# Antibody swaps against ribonuclease P protein component 1

The binder, an antibody Fv, covers a mixed surface of strands, loops and helices on ribonuclease P protein component 1 from Methanococcus aeolicus. Exposed hydrophobic side chains lie beside acidic ones, and a stretch rich in arginine and lysine leads toward the C-terminus.

Target: MITPYNILRHELIGLDVEITQSTNKSLVGLKGKIVYETRNTINIERFDNSKEVMIPKDIAVFKFKLNEEYIEVIGELLMGRPEDRLKRKIKNIYPY

Starting design: VH: QITLKESGPTLVKPTQTLTLTCTVSGFSVSDFSIHWIRQPPGKALEWLGVIFIFDVKLYNAAFMSRLTITKDNSKNQVVLTMNNMDPVDTATYYCARKGKGELSLAYWGQGTLVTVSS VL: DIQMTQSPSSLSASVGDRVTITCKASQDIYDELAWYQQKPGKAPKLLIYDASTRQTGVPDRFSGSGYGTDFTFTISSLQPEDIATYFCQQYDSFPYTFGQGTKLEIK

The two are predicted to dock like this:
Amino acid sequence: MITPYNILRHELIGLDVEITQSTNKSLVGLKGKIVYETRNTINIERFDNSKEVMIPKDIAVFKFKLNEEYIEVIGELLMGRPEDRLKRKIKNIYPY
Amino acid sequence: QITLKESGPTLVKPTQTLTLTCTVSGFSVSDFSIHWIRQPPGKALEWLGVIFIFDVKLYNAAFMSRLTITKDNSKNQVVLTMNNMDPVDTATYYCARKGKGELSLAYWGQGTLVTVSS
Amino acid sequence: DIQMTQSPSSLSASVGDRVTITCKASQDIYDELAWYQQKPGKAPKLLIYDASTRQTGVPDRFSGSGYGTDFTFTISSLQPEDIATYFCQQYDSFPYTFGQGTKLEIK
């Protein structure tokens, strides 16, 4: 189950990600590694062609691989400055 | 032109269920989250909850036992249901939408006053 | 829940005055704060978001600043149409919470 606690305080760069739902249907199923993040966007380097795509956070649902677990997050919940999230203490990023 | 409009009963008896509908135009409820907020007369605004794209919901814990938010993408509507109304629930109820690319509430309906009394 | 405390609760000023309203959060909300204007019988109108960014169409006399827990909203030169109640709101964490408001009147 997606919860706001799982990923809101975690660095996103370097994570493997899949877009599972989006208001832009052509993005559904996109898989790659996050290489850059702004307040409102993430950039994903696609596994299939190595091209970088900039994705607005608030149009998609993202599935992240964290160690041996998958966590699905509504992208709107990831909005905000990445440097502010990195300053926060890391909390448990797994479901209870 | 982005608009939101709340509709529903203006008078509800204690213990009854309130149902309010937020009808939007200029955008689709499938593309944006919709928030519900209320304002008791002369008091601060209270956030009630949100329905995100793809029907994920979050409720204020103070209301979550009696609050339901649903949506109908085909009618471009979001529905608030609040059970077991009490006179302290008398307030103006608003639906609101965030701005594009940011989280603040940029667009508000005009609000509808709901009075809860015998 | 994050408590938002505004000061002052009411304010009387003359046209042309510089007006300052403050908002304190009970915990760090970074820059995730908005300021709204609300006139009697009307819905809130967003003026400032992300602590300091002016919403499109909002006049230059409105500004905001702050980071962390202490935030300031300023009207550089008060106009007659600025009579309203002003609220801060945090959106760092759920539930979203609002300040109690500052009622601004013209002398």

All structures and binding outcomes here are computational estimates, and none has been measured. Numbering is sequential along each chain. Binder residues are marked VH or VL, and unmarked residues belong to the target.

## VH Ser30Ala + VH Phe52Leu + VL Tyr30Phe

Together, these swaps are predicted to improve binding over the starting design. In CDR-H2, VH Leu52 keeps the phenylalanine's contact with Ile74 but gives up Glu76 and Leu77. In CDR-L1, VL Phe30 still lies against Asp84 and Arg88 and adds Lys87. VH residue 30 only grazes Thr23 either way. No single swap can be credited, and all three carry forward as the current lead.

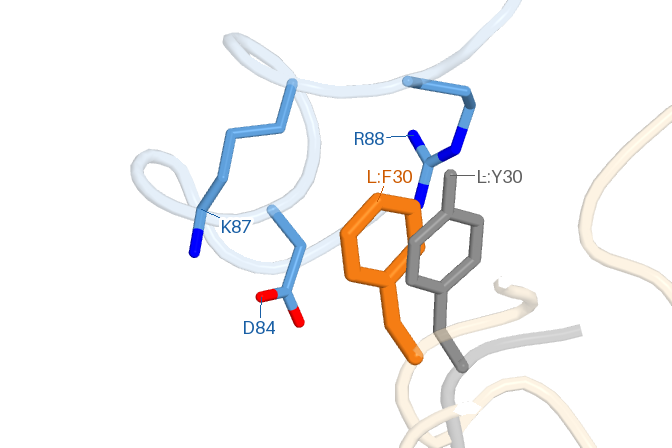
VL Tyr30Phe beside Asp84, Lys87 and Arg88, with the old side chain gray, the new one orange and target residues blue. Throughout, dashed lines are the polar contacts of just the one model drawn; the description keeps to bonds found in a majority of the models.

## VH Val56Trp + VL Asp31Glu

This variant slightly underperforms the current lead in silico. VH Trp56 extends beyond the valine's Ile74 contact to Val73, Pro95 and Tyr96. VL Glu31 keeps the Arg39 salt bridge and adds one to Arg81, but remains near the like-charged Asp84. Meanwhile, VH Phe54 loses Val61, so the added bulk may disturb neighbouring packing.

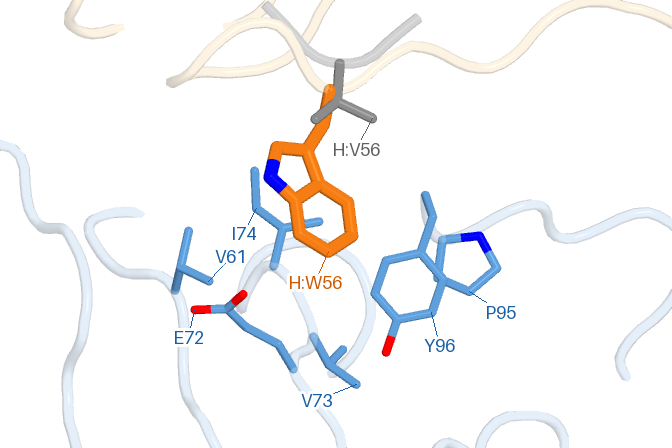
VH Val56Trp with target Val73, Ile74, Pro95 and Tyr96.

## VH Gly101Asn + VL Asp92Trp

The pair is predicted to be neutral and is not kept. In CDR-H3, VH Asn101 retains the glycine's backbone hydrogen bond to Asn40 but loses the one to Asp58. In CDR-L3, VL Trp92 gives up a salt bridge to Arg88 and rests against Asp84, Arg88 and Asn92. The extra packing may offset the lost polar contacts.

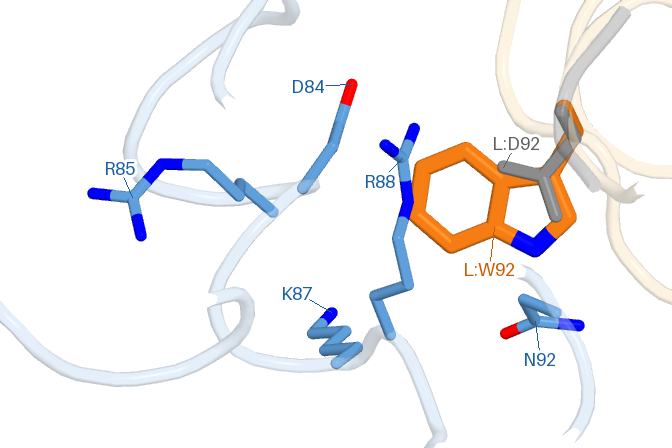
VL Asp92Trp with target Asp84, Arg88 and Asn92.

## VH Lys57Asp

This charge reversal is expected to leave affinity about the same, so the current lead stands. The CDR-H2 lysine only brushes Tyr94 and Pro95, and the aspartate makes no lasting target contact. Charge probably matters little at this peripheral position.

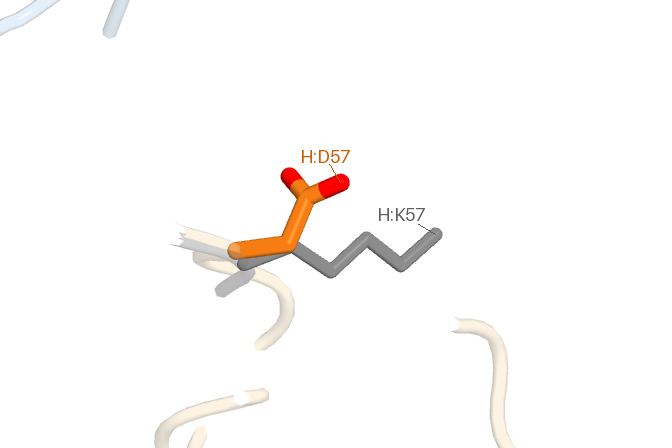
VH Lys57Asp, with no target residue near enough to draw.

## VH Leu52Asn

Asparagine here is predicted to impair binding severely. The leucine sits against Ile74, whereas the variant cannot be placed reliably on the target. The side chains are similar in size, which suggests that the trouble is a polar amide facing a hydrophobic patch.

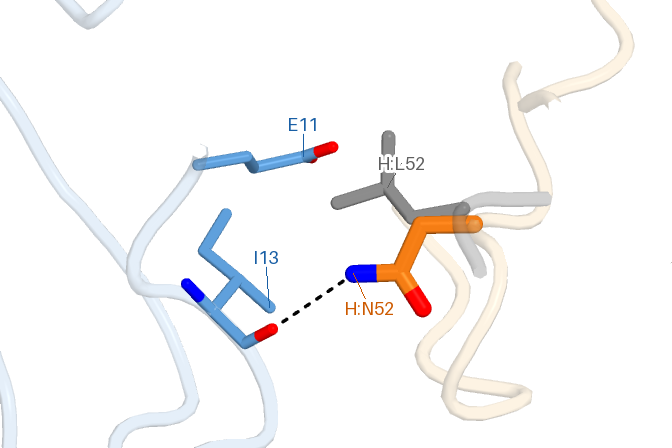
VH Leu52Asn near target Glu11 and Ile13, with the old binder overlaid on the new pose.

## VH Ser33His + VH Leu52Tyr

These swaps are predicted to be strongly deleterious. In the current lead, VH Ser33 in CDR-H1 hydrogen-bonds to Glu76, close to where VH Leu52 meets Ile74. Two rings may overcrowd this spot, but no dependable binding mode emerges to confirm it.

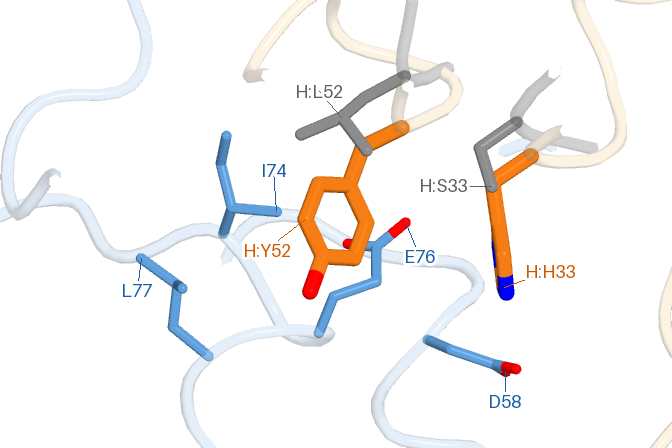
VH Ser33His + VH Leu52Tyr with target Asp58, Ile74, Glu76 and Leu77.

## VH Ser33Ile + VH Gly101Ala

The combination is expected to reduce affinity sharply, and its placement is uncertain. Isoleucine lacks the hydroxyl that VH Ser33 offers Glu76. Alanine may restrict the backbone that VH Gly101 presents to Asn40 and Asp58. Either swap, or both, could be responsible.

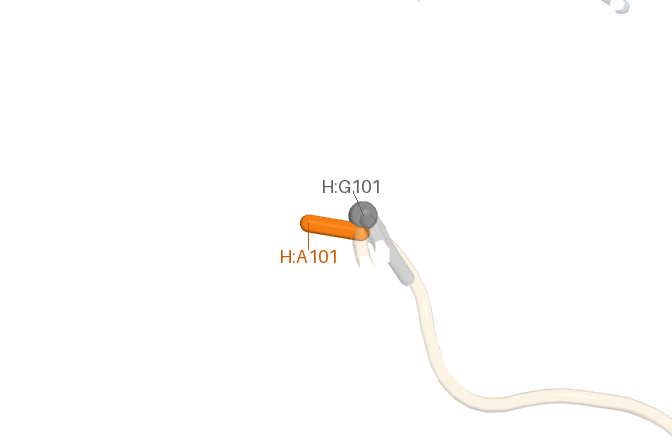
VH Gly101Ala, with the old binder overlaid on the new pose and no target residue near enough to draw.

## VH Leu58Arg

The arginine variant slightly underperforms in silico. At this CDR-H2 position, the leucine's contact with Ile93 gives way to a hydrogen bond to the Tyr94 backbone and packing against Tyr96. These gains may not repay the cost of partly burying a charge.

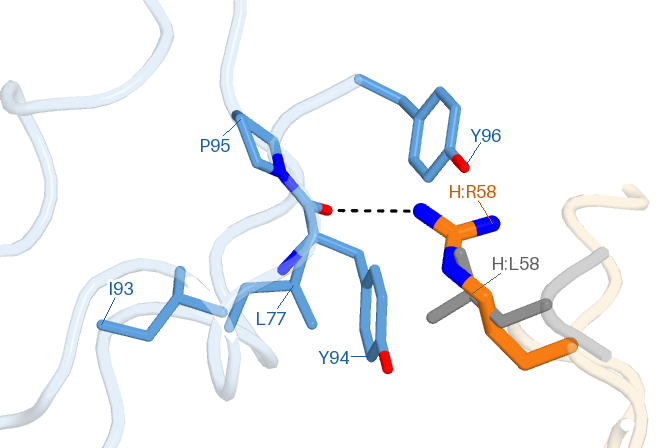
VH Leu58Arg with target Ile93, Tyr94, Pro95 and Tyr96.

## VH Ile53Met + VH Phe54Tyr + VH Gly101Ser

This variant is predicted to impair binding greatly. In the current lead, VH Ile53 meets Ile59, and VH Phe54 lies across the strand residues Gln21, Ser22 and Val61. The swaps remove a branched side chain, add a ring hydroxyl and limit backbone freedom in CDR-H3. With no trustworthy model of the complex, the cause remains unresolved.

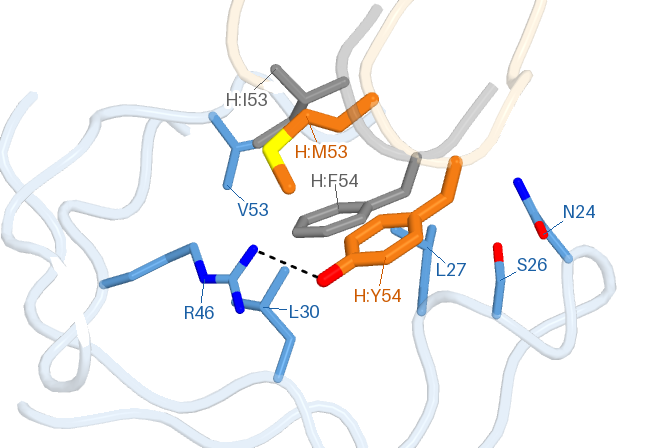
VH Ile53Met + VH Phe54Tyr near target Asn24, Ser26 and Leu27, with the old binder overlaid on the new pose.

## VH Ser33His + VH Ile53Val + VH Lys57Ile

A large loss of affinity is expected from this set, which has no reliable pose. It replaces the serine bonded to Glu76, shortens the side chain facing Ile59 and alters a peripheral lysine. Each variant lacking VH Ser33 fares badly, which implicates the serine, although it is never swapped alone.

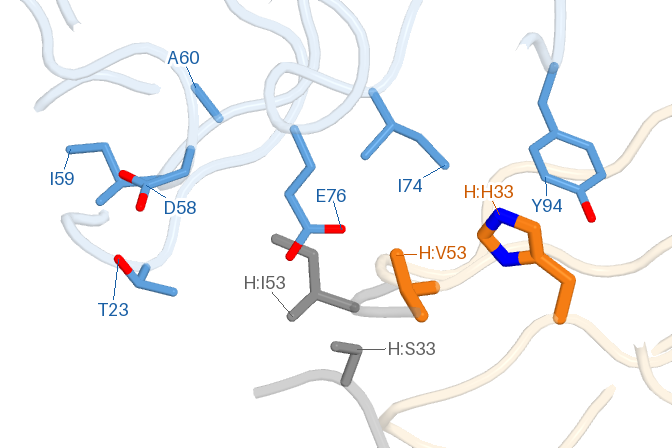
VH Ser33His + VH Ile53Val with target Thr23, Ile59, Ile74 and Glu76.

## VH Leu52Met

Methionine is predicted to be beneficial and joins the current lead. It keeps the Ile74 contact and also reaches Glu76, while neighbouring VH Ile53 gains Thr23 and Ile74. A flexible, unbranched hydrophobic chain seems to fill this space better than leucine does.

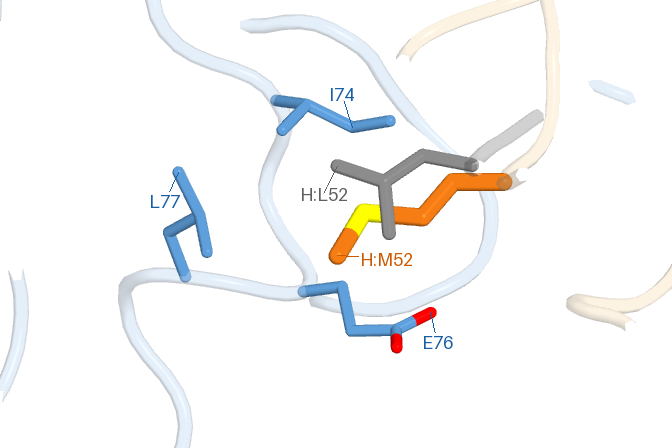
VH Leu52Met with target Ile74, Glu76 and Leu77.

## VL Asp92Asn + VL Ser93Gln

These CDR-L3 swaps are expected to enhance affinity, and both carry forward. VL Asn92 trades the Arg88 salt bridge for a backbone hydrogen bond to the same residue. VL Gln93 reaches Lys91, whereas the serine has no stable partner. The framework residue VL Tyr67 also gains packing with Asp84 and a hydrogen bond to Lys87. The broader contact may outweigh the lost charge pair.

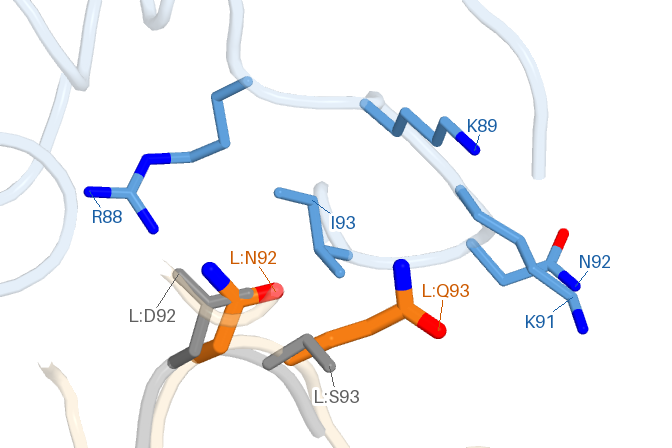
VL Asp92Asn + VL Ser93Gln with target Arg88, Lys91 and Asn92.

## VH Asp31Glu + VH Met52Leu

In silico, this pair underperforms the current lead. VH Glu31 touches Thr23 just as the aspartate does. VH Leu52 only skims Ile74, Glu76 and Leu77, and VH Ile53 loses Thr23 and Ile74. This mirrors the earlier gain from methionine, making its removal the likelier cause.

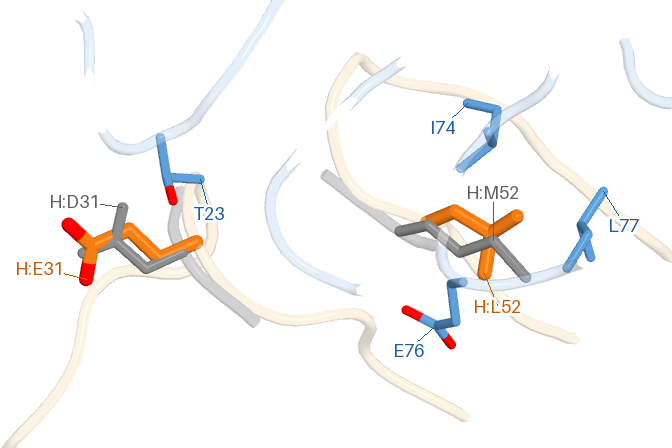
VH Asp31Glu + VH Met52Leu with target Thr23, Ile74, Glu76 and Leu77.

## VL Asn92Glu + VL Gln93Asp

The two acidic swaps are predicted to be neutral together and are not adopted. VL Glu92 replaces the backbone hydrogen bond to Arg88 with one to Lys91 and forms salt bridges to both. VL Asp93 keeps the Lys91 contact and hydrogen-bonds to the backbone of target Asn92. The cost of stripping water from these charges may cancel the gain.

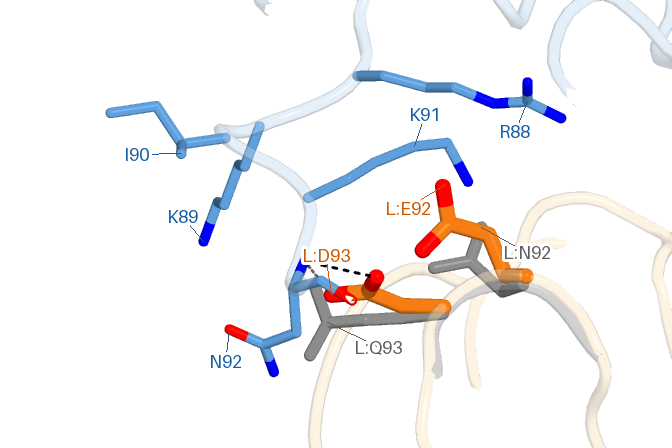
VL Asn92Glu + VL Gln93Asp with target Arg88, Lys91 and Asn92.

## The final design and what the target favors

The best design carries VH Ser30Ala + VH Phe52Met + VL Tyr30Phe + VL Asp92Asn + VL Ser93Gln. It far outperforms the starting design in silico, with a confidently modelled interface.

Final design: VH: QITLKESGPTLVKPTQTLTLTCTVSGFSVADFSIHWIRQPPGKALEWLGVIMIFDVKLYNAAFMSRLTITKDNSKNQVVLTMNNMDPVDTATYYCARKGKGELSLAYWGQGTLVTVSS VL: DIQMTQSPSSLSASVGDRVTITCKASQDIFDELAWYQQKPGKAPKLLIYDASTRQTGVPDRFSGSGYGTDFTFTISSLQPEDIATYFCQQYNQFPYTFGQGTKLEIK

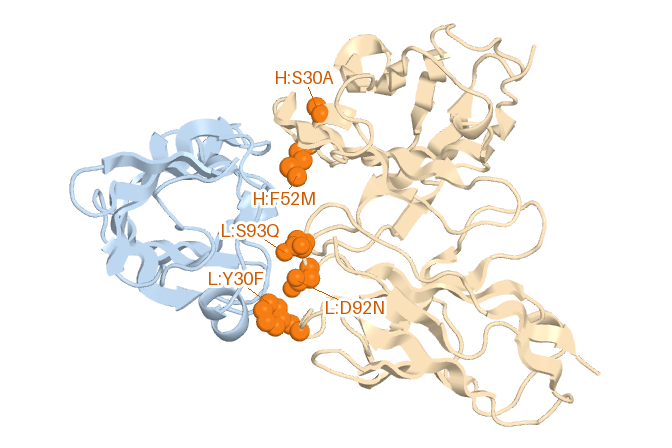
The final complex, with the target pale blue, the binder pale orange and side chains that differ from the start as orange spheres.

The predictions favor a hydrophobic CDR-H2 over Ile59, Val61 and Ile74, built from VH Met52, VH Ile53, VH Phe54 and VH Val56. Polar anchors sit alongside: the small VH Ser33 bonds to Glu76, VH Lys98 pairs with Asp58, and VH Gly101 makes backbone hydrogen bonds to Asn40 and Asp58.

In the favored light chain, VL Asp31 and VL Asp50 pair with Arg39, and VL Glu32 with Arg88. The aromatic VL Phe30 and VL Tyr67 meet Asp84 and Lys87. At VL positions 92 and 93, the amide pair and the acidic pair serve about equally well.

The predictions argue against asparagine at VH position 52 and, less certainly, against bulky replacements for VH Ser33. Larger side chains or extra charges around the rim can add contacts without improving predicted binding.